# Reading an antibody interface, swap by swap

The target is a GTP-binding protein, or one domain of it: MTTIEHHDLHHDFPEMSEQIRSLKMKDRHFARLFDEYHELDREVRKIEEDVEPTSDEHLEQLKMRRVHLKDDLYTMLKQA

The starting antibody Fv, with its heavy (HC) and light (LC) chains each numbered sequentially: VH: EVTLKESGPALVKPTQTLTLTCTFSGFSIEELLIDLGWIRQPPGKALEWLANIRLTDSPDYNPSLKNRLTISKDTSKNQVVLTMTNMDPVDTATYYCARVKLFTFAVWGQGTMVTVSS VL: DIQMTQSPSSLSASVGDRVTITCLASEDAHWHYAWYQQKPGKAPKLLIYALFVRKSGVPSRFSGSGSGTDYTLTISSLQPEDFATYYCQQNDLDTWTFGGGTKVEIK

Here is the predicted structure of the unmutated complex.
Amino acid sequence: MTTIEHHDLHHDFPEMSEQIRSLKMKDRHFARLFDEYHELDREVRKIEEDVEPTSDEHLEQLKMRRVHLKDDLYTMLKQA
Amino acid sequence: EVTLKESGPALVKPTQTLTLTCTFSGFSIEELLIDLGWIRQPPGKALEWLANIRLTDSPDYNPSLKNRLTISKDTSKNQVVLTMTNMDPVDTATYYCARVKLFTFAVWGQGTMVTVSS
Amino acid sequence: DIQMTQSPSSLSASVGDRVTITCLASEDAHWHYAWYQQKPGKAPKLLIYALFVRKSGVPSRFSGSGSGTDYTLTISSLQPEDFATYYCQQNDLDTWTFGGGTKVEIK
């Protein structure tokens, strides 16, 4: 079975787990962006696991969006 | 894939409350907890967003209509219900429900026409 | 609340033409921009989301681009089946707003 890397915000920033938890509870926009990031990651993982076929271009676009969301979330965490 | 169908009255009298139901089906168990929205379109005019409901968060409403709208979810029936009070002839439109995914309206129902007249 | 000004309201073009539709937003919603296609008598269909991501199955002649508050849908080579009305849509994570629509007619 091919191992697919999980792009979980807690995995990428393990030292910030409490800050993530706290900001998700108190900032509605952070919570919504957090949910979008993980929803997008689920879509990417379905494609990489061959559950949903798509073009290489479409997968690259989704991965680019995932990077942008991750950067936005990180910026919000640093400013919190 | 998710299938959505709007249902409700085709004719409503002015001042009455409109109740619309969106029934959804044809999805995996992970997708039982989907977000839905309502959009309307008066004949020959632009799309207008009405409300969204999320499972884990409070609903969002179009600010110009929020005092007239209530959106709720009945998970036992796989339904989302929109009520709109004090209907007026200007509210005549096709009403659509749509699945909200990645902050877009990813899948739309076919729409139901609601006419408001005496 | 985001206001969306979509232009033009209508256009006529020939098969093969490059078509550009523009939306101006009153506020930057970052990446939360989408484009929809609606044919007469049908529900809208999502074409592009997250500013530039094509929905699966959408032909590559459709592309989204932009920055700040200026956003563009481009159809690189117009086809007869592209006769439709196009709507932009933005959200600020709370409020969802559609543009006024652009009707594309084939000459």

All structures and binding changes here are computed predictions, not laboratory measurements.

## Trial 1: LC H32E

LC H32E scores far below the baseline, which is the starting design. The histidine hydrogen-bonds to target E36 and R65, whereas the variant cannot be placed reliably. Glutamate could suit the arginine, but probably repels target E36.

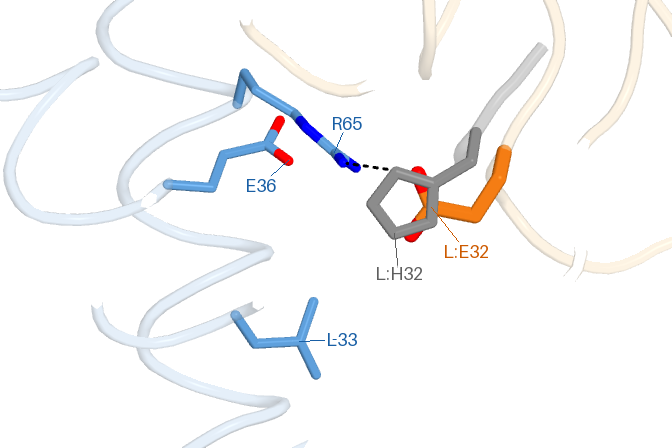
LC H32E beside target L33, E36 and R65, with the old side chain gray, the new one orange and target residues blue. In every panel, a dashed line is a polar contact in that particular model; the text counts only contacts that most of the models share.

## Trial 2: LC L93E

With LC L93E, predicted affinity decreases sharply. The leucine rests against target H29 and L33, and its backbone hydrogen-bonds to target R32. No dependable complex emerges after the swap, plausibly because burying a charge against target L33 is costly.

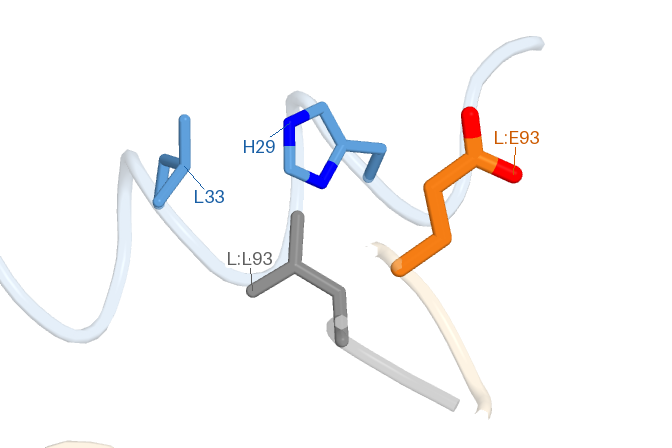
LC L93E with target H29 and L33.

## Trial 3: HC R54Y and HC L102F

Together, HC R54Y and HC L102F leave predicted binding about the same. Tyrosine keeps the packing against target R32 while removing a close pairing of positive charges. Phenylalanine retains leucine's contacts with target E39 and L40 and also reaches E36. The apparently favorable chemistry brings no net gain, and neither swap is kept.

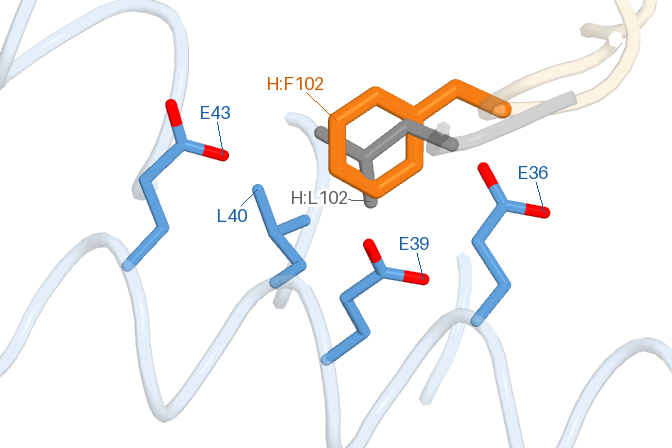
HC L102F among target E36, E39, L40 and E43.

## Trial 4: HC P59G and LC F52Y

The predicted effect of HC P59G with LC F52Y is strongly negative. In the baseline, the proline only grazes target R28, while the phenylalanine lies against target Q61, M64 and H68. The variant has no trustworthy docking. Glycine may loosen its loop, or tyrosine's hydroxyl may fit poorly, but the trial cannot separate the two.

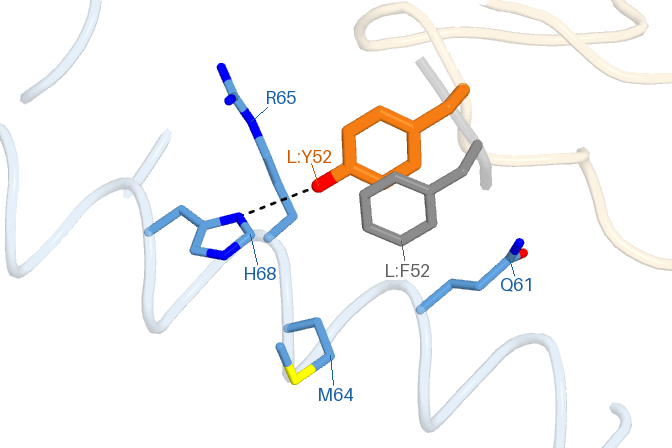
LC F52Y alongside target Q61, M64, R65 and H68.

## Trial 5: HC R54Y and HC D60F

Predicted binding is much weaker with HC R54Y and HC D60F. The aspartate forms salt bridges to target R28 and R32, which phenylalanine cannot do, and the new complex is too uncertain to inspect. Since HC R54Y is tolerated in trial 3, albeit with another partner, suspicion falls on the missing acid.

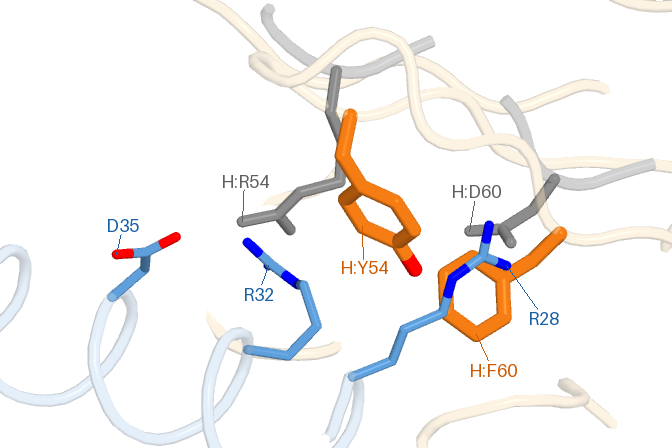
HC R54Y and HC D60F near target R28, R32 and D35.

## Trial 6: LC R54G

LC R54G scores level with the baseline and is not retained. A salt bridge to target E57 and backbone hydrogen bonds with target H58 and Q61 give way to glancing contacts. Salt bridges often contribute little when water competes for the charges, which may be the case here.

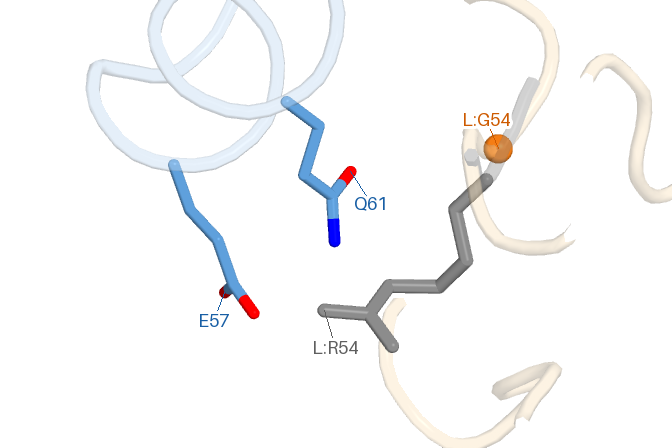
LC R54G with target E57 and Q61.

## Trial 7: LC F52R and LC L93V

Predicted affinity decreases when LC F52R accompanies LC L93V. The first puts a flexible, charged side chain in place of the ring lying on target Q61, M64 and H68. The second shortens the side chain that meets target H29 and L33. Either could spoil packing, but there is no reliable structure to check.

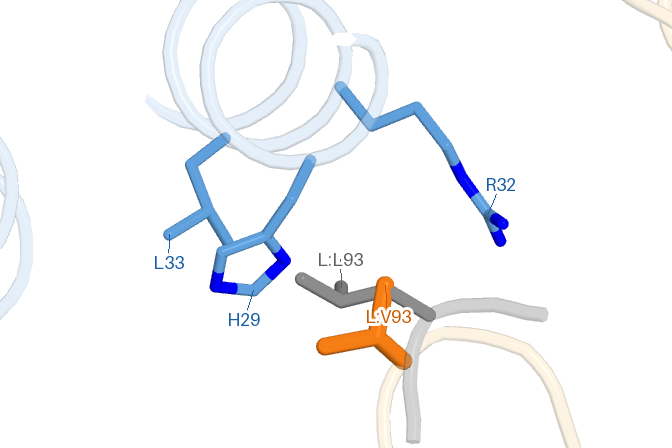
LC L93V next to target H29, R32 and L33.

## Trial 8: HC D60F and HC L102N

The pair HC D60F and HC L102N scores below the baseline. Phenylalanine finds no lasting contact to replace the salt bridges to target R28 and R32, and HC D57 also loses its bridge to target R32. Asparagine gives up leucine's packing on target E39 and L40, merely brushing E43. Both sites could contribute to the decline.

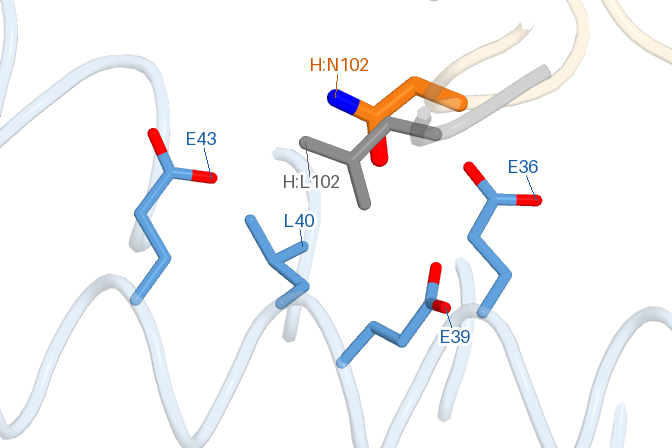
HC L102N beside target E36, E39, L40 and E43.

## Trial 9: LC Y49P

LC Y49P has a negative predicted effect. This framework tyrosine only skims target H58 and L62, but the losses spread: LC H32 loses its hydrogen bond to target R65, LC A50 its packing on that arginine, and LC F52 its packing on target Q61. Proline restricts the backbone and may distort the support beneath these loops.

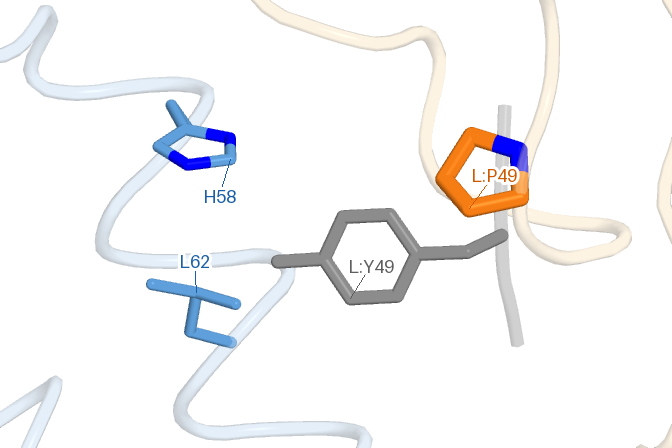
LC Y49P with target H58 and L62.

## Trial 10: LC S56D

Predicted affinity is essentially unchanged by LC S56D. Serine hardly reaches target T54 and H58, while aspartate hydrogen-bonds to the former and packs against the latter. The cost of stripping water from the acid may offset these gains. The starting design remains the baseline.

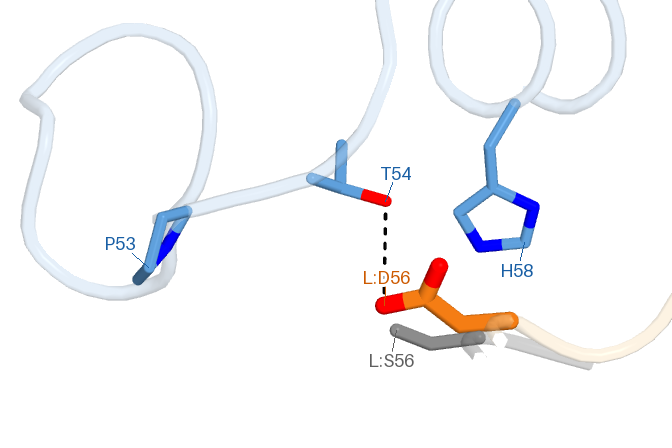
LC S56D near target P53, T54 and H58.

## Trial 11: LC D92Y

With LC D92Y, predicted binding is stronger. The aspartate makes only faint contact with target H29, whereas tyrosine settles against target L33. Elsewhere, HC L102 gains a backbone hydrogen bond to target E39. Trading a little-used charge for a ring that covers nonpolar surface plausibly explains the gain. This variant becomes the baseline.

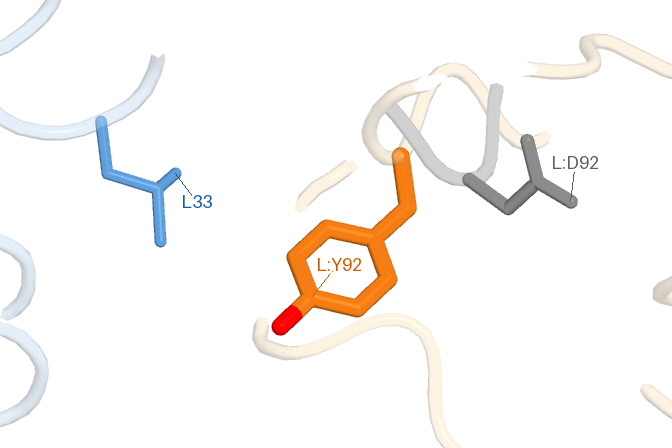
LC D92Y beside target L33.

## Trial 12: HC L102F

HC L102F alone scores far below the new baseline. The ring still meets target E39 and L40, but the backbone hydrogen bond to E39 disappears. LC H32 also loses its bond to target E36, and LC L93 its packing on target L33, although HC F103 now reaches that leucine.

The extra bulk may shift how the antibody sits. The neutral result in trial 3, with HC R54Y present and LC D92Y absent, suggests that the cost depends on the surrounding sequence.

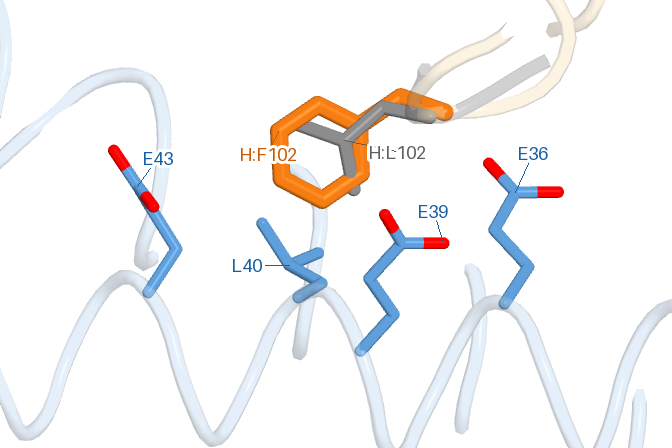
HC L102F with target E36, E39, L40 and E43.

## Trial 13: HC K101R

Predicted affinity decreases with HC K101R. Lysine forms a salt bridge to target E43, and arginine bridges to both E39 and E43. However, neighboring HC L102 loses its backbone hydrogen bond to target E39. That bond, or the loop geometry it reflects, may be worth more than the added charge pair.

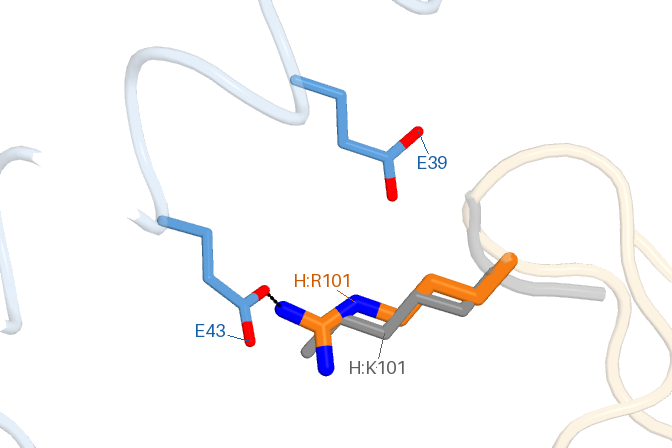
HC K101R alongside target E39 and E43.

## Trial 14: LC W31L and LC H32E

Combining LC W31L with LC H32E makes predicted binding much weaker. Leucine preserves tryptophan's contact with target H68. Glutamate forms a salt bridge to target R65 but sits close to the like charge of target E36, while LC L93 loses its packing on target H29 and L33. Taken with trial 1, this points to the glutamate as the likely cause.

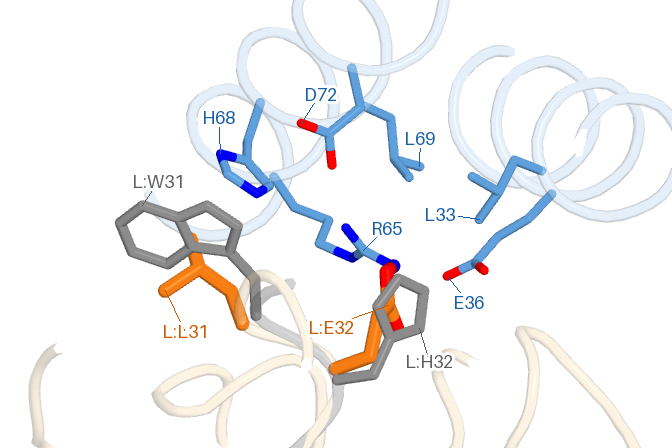
LC W31L and LC H32E among target L33, E36, R65, H68, L69 and D72.

## Trial 15: HC R54Y and LC H30M

HC R54Y plus LC H30M has a large negative predicted effect. Locally, little seems amiss: tyrosine stays against target R32, and methionine packs on target D72, which histidine scarcely reaches. Yet HC K101 loses its bridge to target E43, and HC L102 loses both its backbone bond to target E39 and its packing on L40. Disturbance of this loop may explain the drop, though neither swap can be singled out.

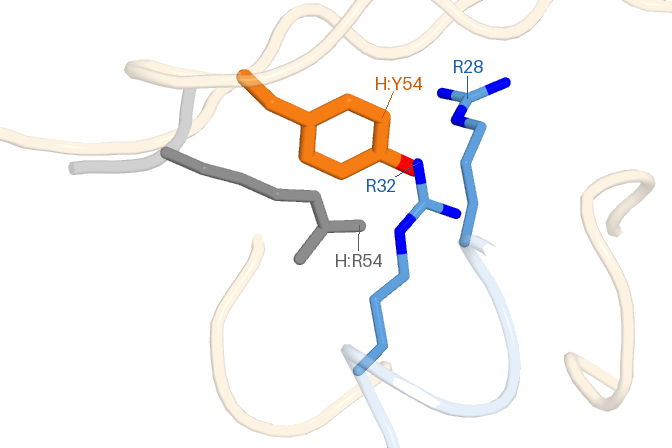
HC R54Y near target R28 and R32.

## Trial 16: LC W31L and LC N91Y

Predicted affinity increases with LC W31L and LC N91Y, and both are kept. Leucine meets target H68 as tryptophan does. Tyrosine lightly touches target E36, where asparagine has no consistent contact. These small differences do not explain the gain, and neither swap is tested alone.

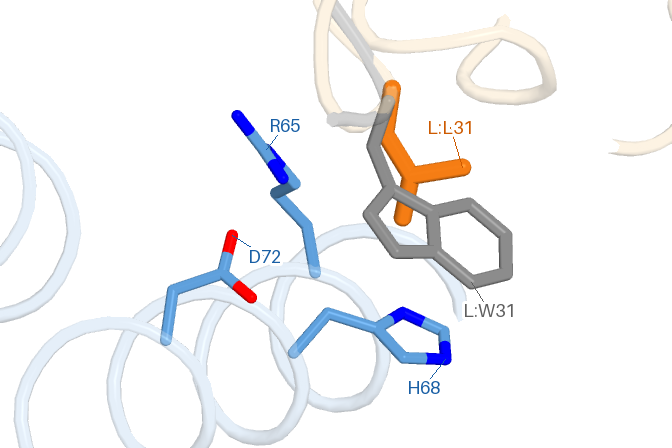
LC W31L beside target R65, H68 and D72.

## The resulting design

The best design carries LC W31L, LC N91Y and LC D92Y, with the HC unchanged. It scores far above the start, and its predicted interface is moderately confident.

Its sequence is: VH: EVTLKESGPALVKPTQTLTLTCTFSGFSIEELLIDLGWIRQPPGKALEWLANIRLTDSPDYNPSLKNRLTISKDTSKNQVVLTMTNMDPVDTATYYCARVKLFTFAVWGQGTMVTVSS VL: DIQMTQSPSSLSASVGDRVTITCLASEDAHLHYAWYQQKPGKAPKLLIYALFVRKSGVPSRFSGSGSGTDYTLTISSLQPEDFATYYCQQYYLDTWTFGGGTKVEIK

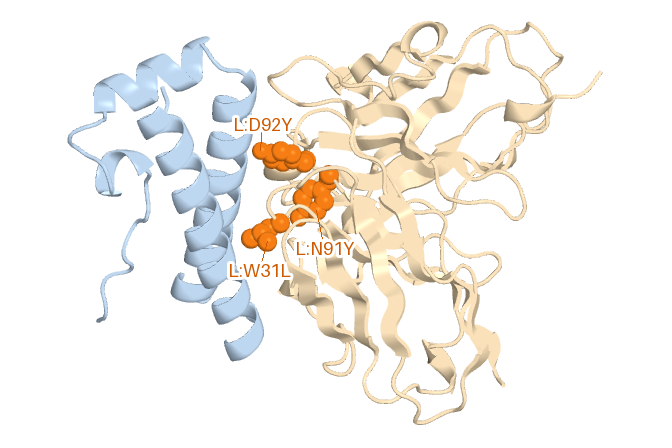
The whole final complex, with the target pale blue, the binder pale orange and side chains that differ from the start as orange spheres.

## What this target wants from a binder

The predictions favor acids at HC D57 and HC D60, facing target R28 and R32, with LC D94 also pairing with target R32. Between the opposite charges of target E36 and R65, they favor LC H32, which hydrogen-bonds to both.

Much of the remaining interface is packing: HC L102 on target E39 and L40, LC L93 on target H29 and L33, and the ring of LC F52 on target Q61, M64, R65 and H68. Leucine is enough at LC 31 to meet target H68. Room for improvement appears at lightly engaged positions, with tyrosine favored at LC 92 and, alongside LC W31L, at LC 91, although neither tyrosine is among the final design's main contacts.

The predictions disfavor glutamate at LC 32 or LC 93, proline at LC 49, arginine at HC 101 and, at least with LC Y92 present, phenylalanine at HC 102. The swaps tried at LC 54 and LC 56 matter little. Judge each swap across the whole interface, because a new local contact can come with losses in another loop.